Antibody Fv substitutions against an Emdodecavirus peptidase-like protein

The target is a peptidase-like protein from Emdodecavirus, possibly a single domain of it. Its site combines two helical segments, a short strand and neighbouring loops.

Target sequence: MHTYLVDILDVPDAEAAAGKWFGEFPLITVHGDNLHITLDIDFGRPSPTVKFFASLFKVTEEQIQMRVLKRF

Starting Fv: VH: EVQLVESGGGLVQPGGSLRLSCAASGFTFSNHAMSWVRQAPGKGLEWVSLINTRGGTKYADSVKGRFIISRDNSKNTLYLQMNSLRAEDTAVYYCARQIIPGILDVWGQGTTVTVSS VL: DIQLTQSPSFLSASVGDRVTITCRASQGVDYLLAWYQQKPGKAPKLLIYGAESLQSGVPSRFSGSGSGTEFKLTISSLQPEDFATYYCQQSYENRPWTFGQGTRLEIK

Modelled complex:
Amino acid sequence: MHTYLVDILDVPDAEAAAGKWFGEFPLITVHGDNLHITLDIDFGRPSPTVKFFASLFKVTEEQIQMRVLKRF
Amino acid sequence: EVQLVESGGGLVQPGGSLRLSCAASGFTFSNHAMSWVRQAPGKGLEWVSLINTRGGTKYADSVKGRFIISRDNSKNTLYLQMNSLRAEDTAVYYCARQIIPGILDVWGQGTTVTVSS
Amino acid sequence: DIQLTQSPSFLSASVGDRVTITCRASQGVDYLLAWYQQKPGKAPKLLIYGAESLQSGVPSRFSGSGSGTEFKLTISSLQPEDFATYYCQQSYENRPWTFGQGTRLEIK
């Protein structure tokens, strides 16, 4: 099982966006104008799901950063 | 192995009530929103309800006011209380795990509800 | 509500064929479209999410494409185990999620 970190940069009204999706992810937090999201999912290899998150948060793909953290 | 096992289906008369359960194992249940999805005989899939990790709920218009979704994280169990049942509620009811908003990655094998006079 | 219409509703094909199933949405859903496979007597299984992203463990012969209002699921070389019904599903915003009516794929 893997944990994914998804950072969404420069989100208009980041607090409102975080509120809309509160409880839909293991964790979603606001840091300035950015969102930090933790996922407990197995996409297998790092996935090209950037379009999914850009669509979901109504931002551009360049605003999405994803990292995979392996469990120990 | 991630597993979801539904139970509580059966035959019930119109206007009756039934409570479905879904036992979860193999993952951190409290970290996931959960849904019920149903499938009437010979028909397609219909989303019924969702409960998020904080207890927030959503319902399809067809069941709003009659069905109550709930969860007990200490027992790793999802519930669906179905009241005022109608013939159109006849279906196989699946419990499903949300992995990310709108994406249901693990499904149970379903439990059958038949509403008939 | 967002209506999803699949075409065709029924398809018969031979092992080795390329099969394409189309899902059309009544309004734009961006990339918020998933595909599920359901074999007779079994629960649905997630194949594709985000219109084009392959779920872990799904064979590479499956692929998804499209955005907005028109989406396709393609099986590049049909196998006997692909006999199933396929559903698209949208998750656009906080509106009720809806599924397509399904496409039943049978092997000749």

All structures and outcomes come from computed models of the complex, not from measurement. Numbering is sequential along each chain. Binder residues carry VH or VL, and unprefixed residues are the target's. Each mutant is compared with the parent sequence, the best design so far.

1. VL G50N changes a CDR-L2 glycine that only grazes Phe52. The substitution is predicted to stabilize the complex and is carried forward. VL Asn50 packs against Phe52, probably filling space that glycine leaves empty. The pose also shifts: VH Ile99 gains Arg45 and Pro46, while VH Ile100 leaves Phe25 and Leu39.

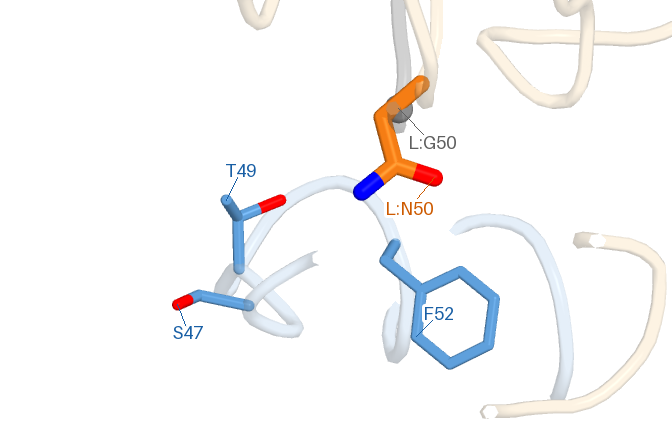
VL G50N near Ser47, Thr49 and Phe52, with the old side chain gray, the new one orange and target residues blue. Only one of the repeated predictions is pictured each time, with dashes for its possible hydrogen bonds; the text follows the consensus of the predictions, so the two can differ.

2. VH N52W + VL Q55E replaces two amides that hydrogen-bond to target backbone, at Phe22 and Gly44 respectively, and pack on Gly23 and Pro46. The mutant ranks far worse, and the model finds no reliable binding arrangement. Either the added bulk or the new charge could be responsible.

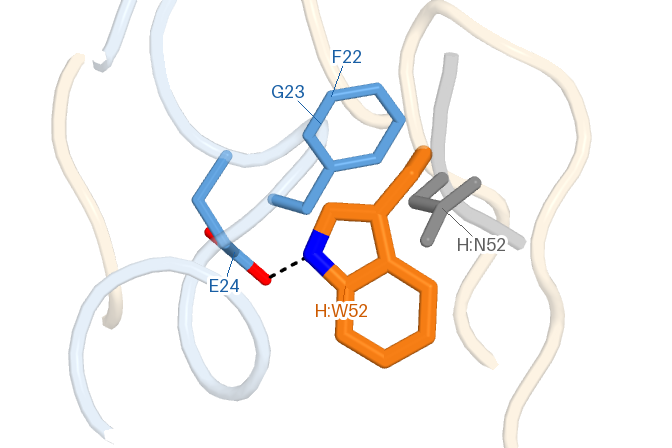
VH N52W near Phe22, Gly23 and Glu24.

3. VH I100L alters a CDR-H3 residue lying against Pro48 and Phe52. The ranking is essentially unchanged, and the parent sequence stays. Leucine keeps both contacts, suggesting that either isomer suits this nonpolar surface.

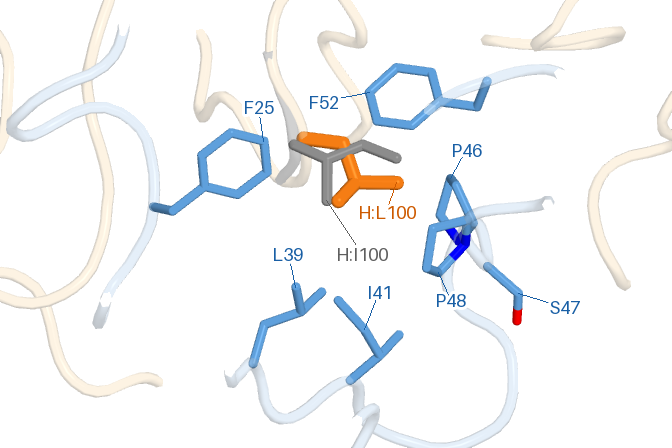
VH I100L near Pro46, Pro48 and Phe52.

4. VL L32G removes a CDR-L1 side chain that rests on Phe52, Ser55 and Leu56. This is predicted to destabilize the complex greatly. Glycine hardly reaches Phe52, and CDR-H3 loses contacts with Arg45 and Pro46. The leucine probably anchors VL on this hydrophobic helix face.

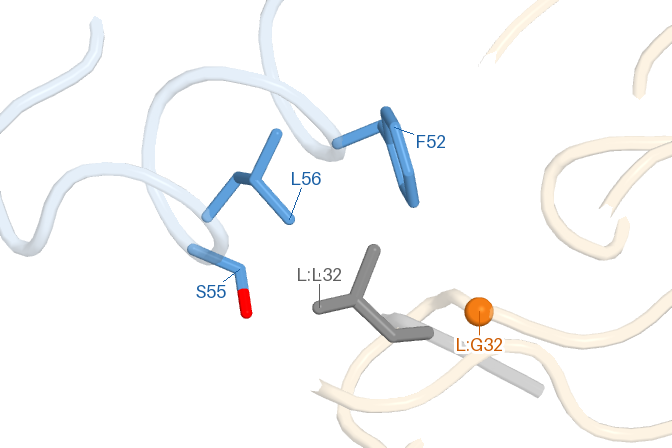
VL L32G near Phe52, Ser55 and Leu56.

5. VH T53I + I99Y + I100L changes a CDR-H2 threonine hydrogen-bonded to Gly23 and two isoleucines, the first touching Ile41, Arg45 and Pro46, the second Pro48 and Phe52. The mutant ranks better and becomes the parent sequence. VH Ile53 keeps the backbone-to-backbone bond with Gly23 and adds packing on Glu24 and Pro26. VH Tyr99 retains the old contacts and bonds to the Asp42 backbone, while VH Leu100 lies along Pro46, Ser47 and Pro48. Since VH I100L alone was neutral, the gain probably involves one or both of the others.

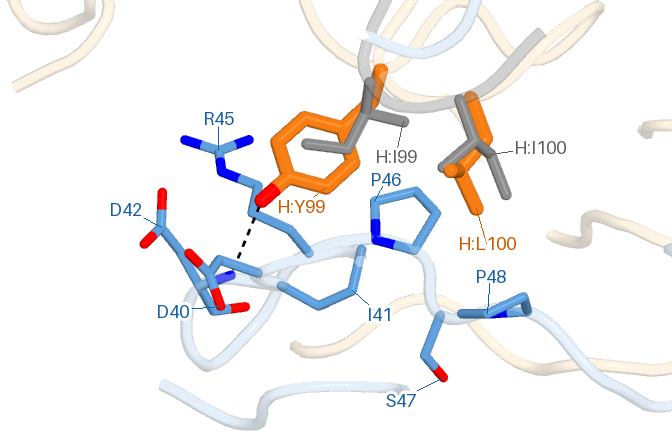
VH I99Y + I100L near Ile41, Asp42, Arg45, Pro46 and Pro48.

6. VL Y49E replaces a framework tyrosine that packs on Pro46 and Ser47 and hydrogen-bonds to the Ser47 backbone. A large destabilization is predicted. Glutamate keeps only the Pro46 contact, and VH Tyr99 and VH Leu100 both lose that proline. A carboxylate is probably a poor partner for this uncharged stretch of loop.

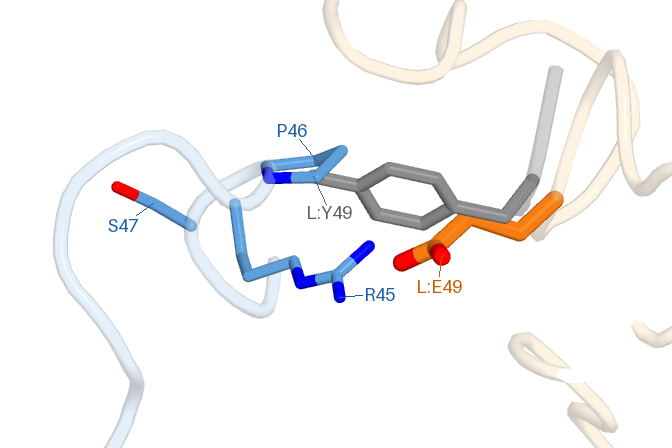
VL Y49E near Arg45, Pro46 and Ser47.

7. VL Y49F removes just the hydroxyl from the same tyrosine on Pro46 and Ser47. It ranks far worse. The ring still touches Pro46, but the Ser47 bond disappears and CDR-H3 slips as it does with glutamate. The hydroxyl therefore appears to hold the loop in place, which a ring alone cannot do.

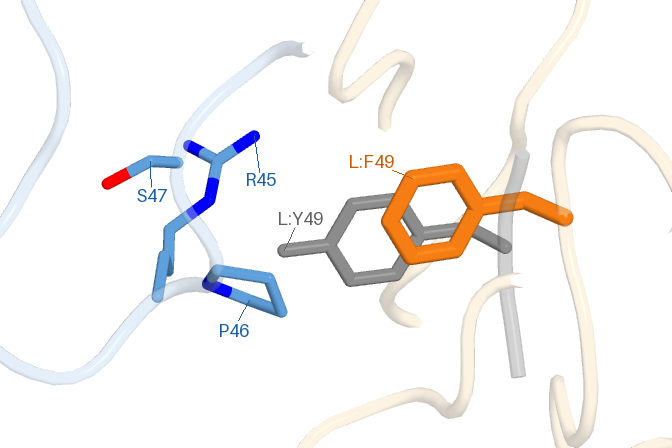
VL Y49F near Arg45, Pro46 and Ser47.

8. VH L100V + P101W changes the leucine along Pro46, Ser47 and Pro48 and the proline against Trp21, Phe25, Phe52 and Leu56. The complex is predicted to be much less stable. Valine touches only Phe52, and tryptophan trades Phe25 for Glu24. Shorter reach, excess bulk or loss of proline's rigidity could each contribute.

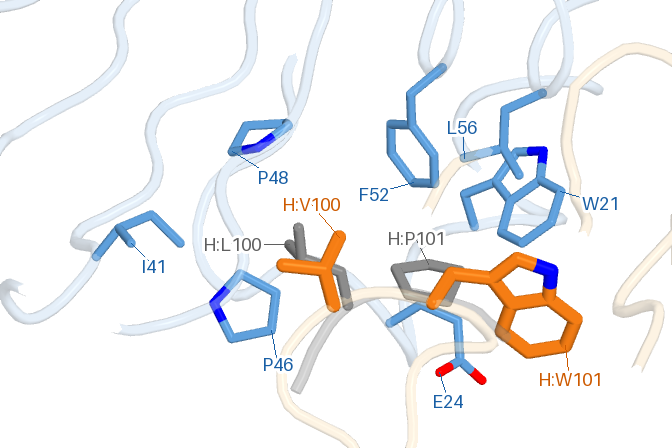
VH L100V + P101W near Trp21, Pro48, Phe52 and Leu56.

9. VH Y99M + V106L + VL Y92S replaces the tyrosine bonded to Asp42, a valine that skims Arg45, and a CDR-L3 tyrosine bonded to Lys58. This mutant ranks worse. Methionine preserves packing on Ile41, Arg45 and Pro46 but not the hydrogen bond, and the other two new residues make no lasting contact. VL Glu93 also loses its salt bridge to Lys58. These polar losses may together explain the decline.

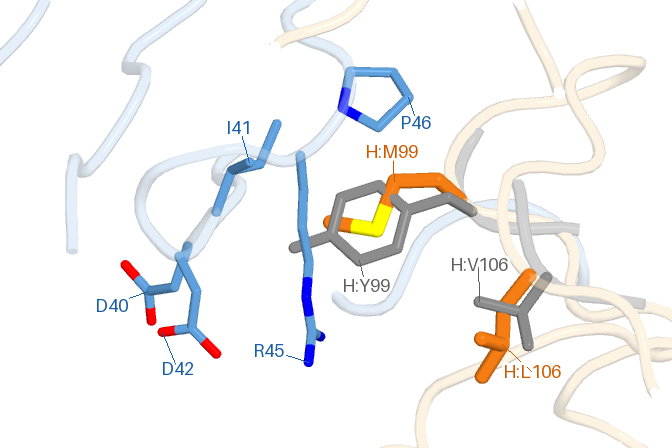
VH Y99M + V106L near Ile41, Asp42, Arg45 and Pro46.

10. VH R54M changes a CDR-H2 arginine lying on Phe22 and Gly23. Predicted stability stays about level, and the substitution is not kept. Methionine makes the same contacts, so the positive charge seems dispensable in this parent sequence.

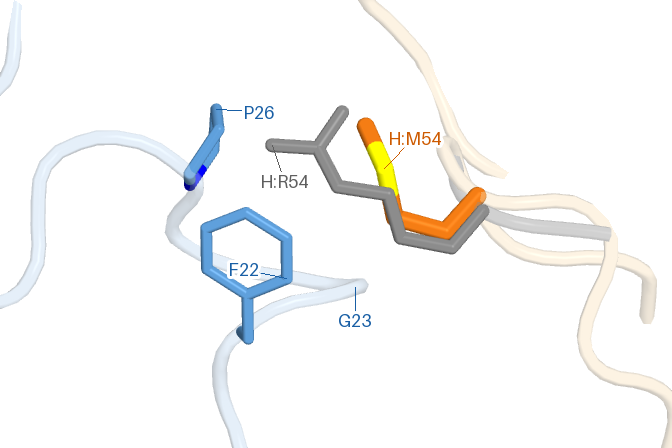
VH R54M near Phe22, Gly23 and Pro26.

11. VH N31D + VL Y49H + E93L alters an asparagine at the edge of Pro26, the tyrosine bonded to Ser47, and a glutamate paired with Lys58. The combination ranks far worse. Histidine only brushes Pro46, and neither aspartate nor leucine holds a target contact. Losing the tyrosine could suffice, judging by mutants 6 and 7, though the broken salt bridge may add to the cost.

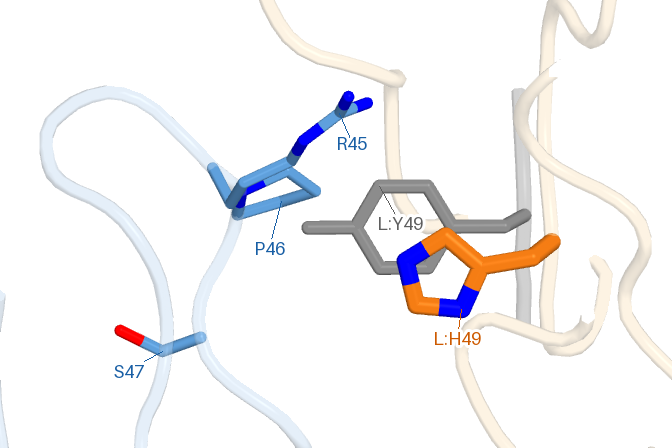
VL Y49H near Arg45, Pro46 and Ser47.

12. VH Y99K replaces the ring that packs on Ile41, Arg45 and Pro46 and bonds to the Asp42 backbone. The substitution is predicted to destabilize the complex strongly. Lysine keeps Ile41 and the bond and adds Phe43, but loses Arg45 and Pro46. A flexible cation is probably a poor replacement for a ring beside the positive Arg45.

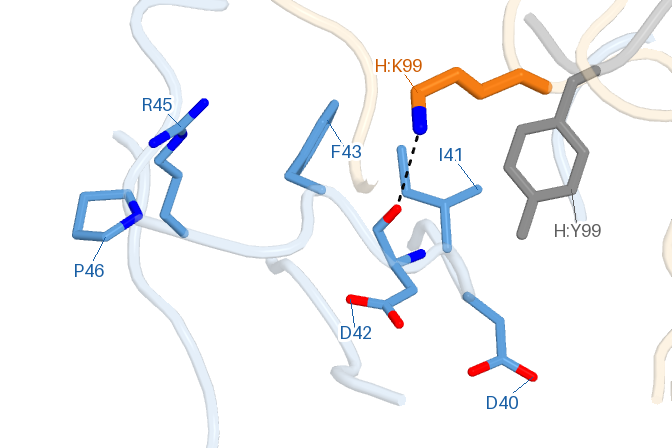
VH Y99K near Ile41, Asp42, Phe43 and Arg45.

13. VH A33S + R54D + VL Y31F changes an alanine just reaching Glu24, the arginine on Phe22 and Gly23, and a tyrosine that packs on Lys51 and bonds to Ser55 through its backbone. The mutant ranks about level with the parent sequence, which is retained. Serine bonds to Glu24, aspartate loses Phe22, and phenylalanine keeps both contacts, neither requiring a hydroxyl. Small gains and losses may cancel.

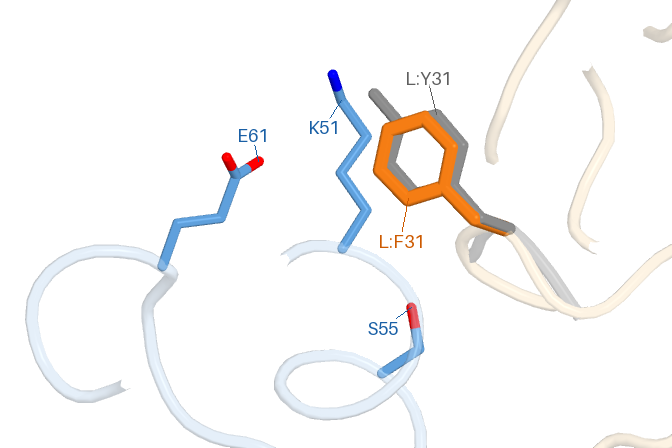
VL Y31F near Lys51, Ser55 and Glu61.

14. VH Y99R again changes the tyrosine on Ile41, Arg45 and Pro46. The ranking is far worse. Arginine keeps that packing and bonds to the backbones of Asp42, Gly44 and Pro46, yet the salt bridge from VH Asp105 to Arg45 is lost. As with lysine, positive charge near Arg45 is the likely problem, and extra hydrogen bonds do not compensate.

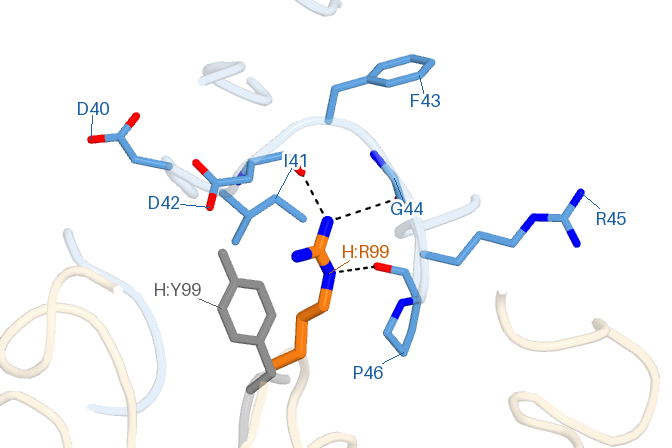
VH Y99R near Asp42, Gly44, Arg45 and Pro46.

15. VH N52Y + VL Y31L + Q55I replaces the asparagine on Gly23, the tyrosine at Lys51 and Ser55, and the glutamine bonded to Gly44. The model predicts a much less stable complex. The new residues still pack on Gly23, Lys51 and Pro46, but the bonds to Ser55 and Gly44 vanish, and VH Ile53 and VH Arg54 lose Gly23. As in mutant 2, crowding at Gly23 and loss of the glutamine are plausible causes that cannot be separated.

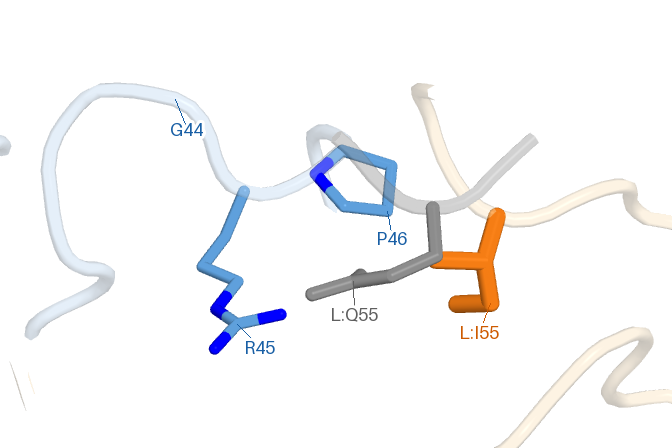
VL Q55I near Gly44, Arg45 and Pro46.

16. VH D105E + VL Y92N changes a CDR-H3 aspartate that pairs with Arg45 and touches Pro46, and the tyrosine bonded to Lys58. The pair is predicted to stabilize the complex and is carried forward. Glutamate keeps both contacts, whereas asparagine scarcely reaches Lys58. VH His32 now bonds to and packs on Arg45, VH Asn52 bonds to Glu24, and VH Tyr99 gives up its Asp42 bond. The longer acid may position Arg45 more favorably, but neither substitution is tested alone.

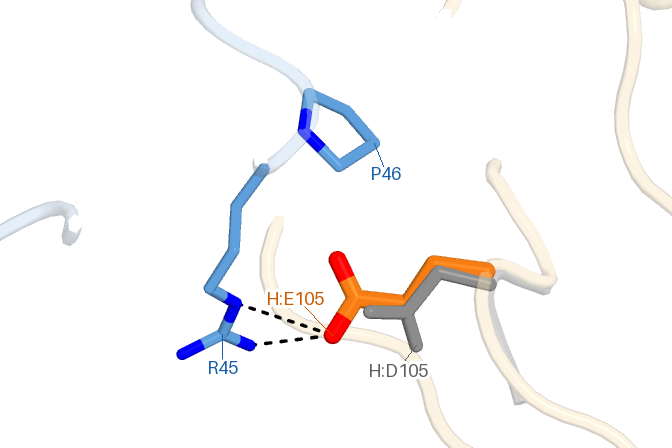
VH D105E near Arg45 and Pro46.

17. VH R54F + VL L32Q + Y49T replaces the arginine, now bonded to the Phe22 and Pro26 backbones, the leucine on Phe52, Ser55 and Leu56, and the tyrosine bonded to Ser47. The mutant ranks far worse. Phenylalanine packs without those bonds, glutamine engages only Ser55, and threonine has no stable contact. Both VL positions were sensitive to single substitutions, so they probably account for much of the loss.

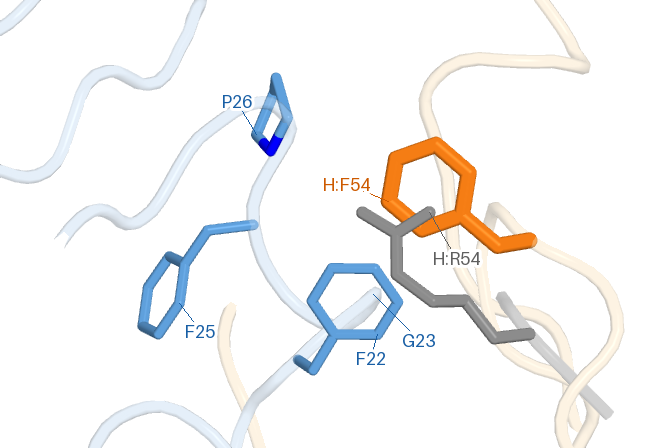
VH R54F near Phe22, Gly23, Phe25 and Pro26.

18. VH R54L + P101L + VL N50G changes the same arginine, the proline on Trp21, Phe25 and Leu56, and the asparagine on Phe52. Predicted stability falls sharply. VH Leu54 loses the backbone bonds, VH Leu101 loses Phe25, and VL Gly50 hardly meets Phe52. Reversing the first substitution likely contributes, although the individual shares are unknown.

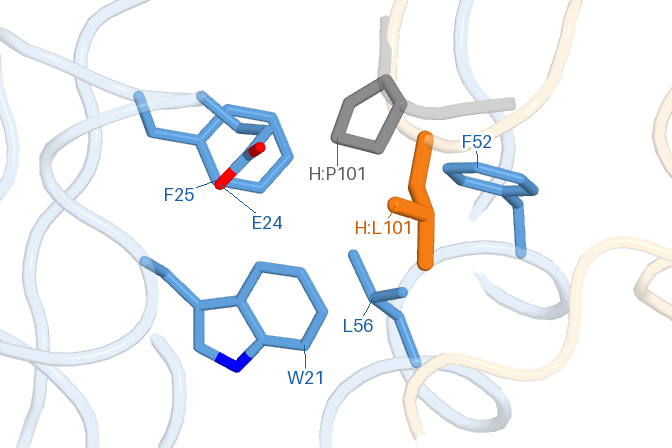
VH P101L near Trp21, Phe25, Phe52 and Leu56.

The best design is mutant 16, carrying VH T53I + I99Y + I100L + D105E and VL G50N + Y92N. It ranks far better than the start, and its interface is predicted with confidence.

Final Fv: VH: EVQLVESGGGLVQPGGSLRLSCAASGFTFSNHAMSWVRQAPGKGLEWVSLINIRGGTKYADSVKGRFIISRDNSKNTLYLQMNSLRAEDTAVYYCARQYLPGILEVWGQGTTVTVSS VL: DIQLTQSPSFLSASVGDRVTITCRASQGVDYLLAWYQQKPGKAPKLLIYNAESLQSGVPSRFSGSGSGTEFKLTISSLQPEDFATYYCQQSNENRPWTFGQGTRLEIK

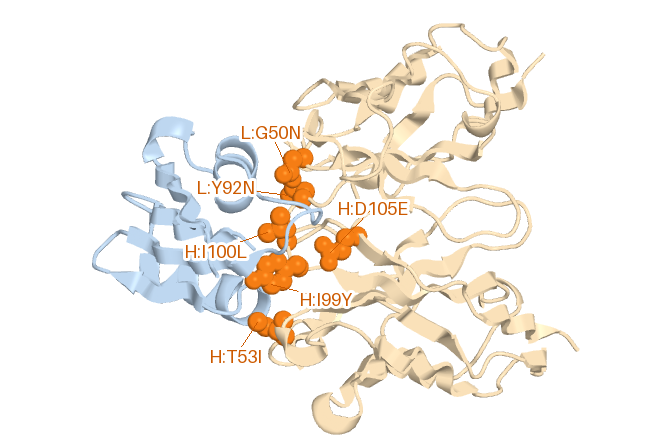
The final complex, with the target pale blue, the binder pale orange and side chains that differ from the start as orange spheres.

The predictions favor a binder that covers the hydrophobic helix surface while holding the loop from Gly44 to Pro48. On the helices, they favor leucine at VL 32 against Phe52 and Leu56, and asparagine over glycine at VL 50. Proline at VH 101 covers Trp21, Phe25 and Leu56, though it is never changed alone. On the loop, VL 49 needs tyrosine, including the hydroxyl that reaches the Ser47 backbone, and VH 100 accepts leucine or isoleucine. Of the residues tried at VH 99, tyrosine features in the best designs, finally lying along the strand from Leu39 to Ile41.

Support is less direct for an acid at VH 105 facing Arg45, glutamine at VL 55 bonding to Gly44, glutamate at VL 93 near Lys20 and Lys58, and asparagine and isoleucine at VH 52 and 53 over Gly23. VH 54 and the hydroxyl of VL Tyr31 appear more tolerant. The predictions argue against positive charge at VH 99, stripping the side chain from VL 32, replacing VL Tyr49 and, less certainly, larger residues at VH 52 or VH 101.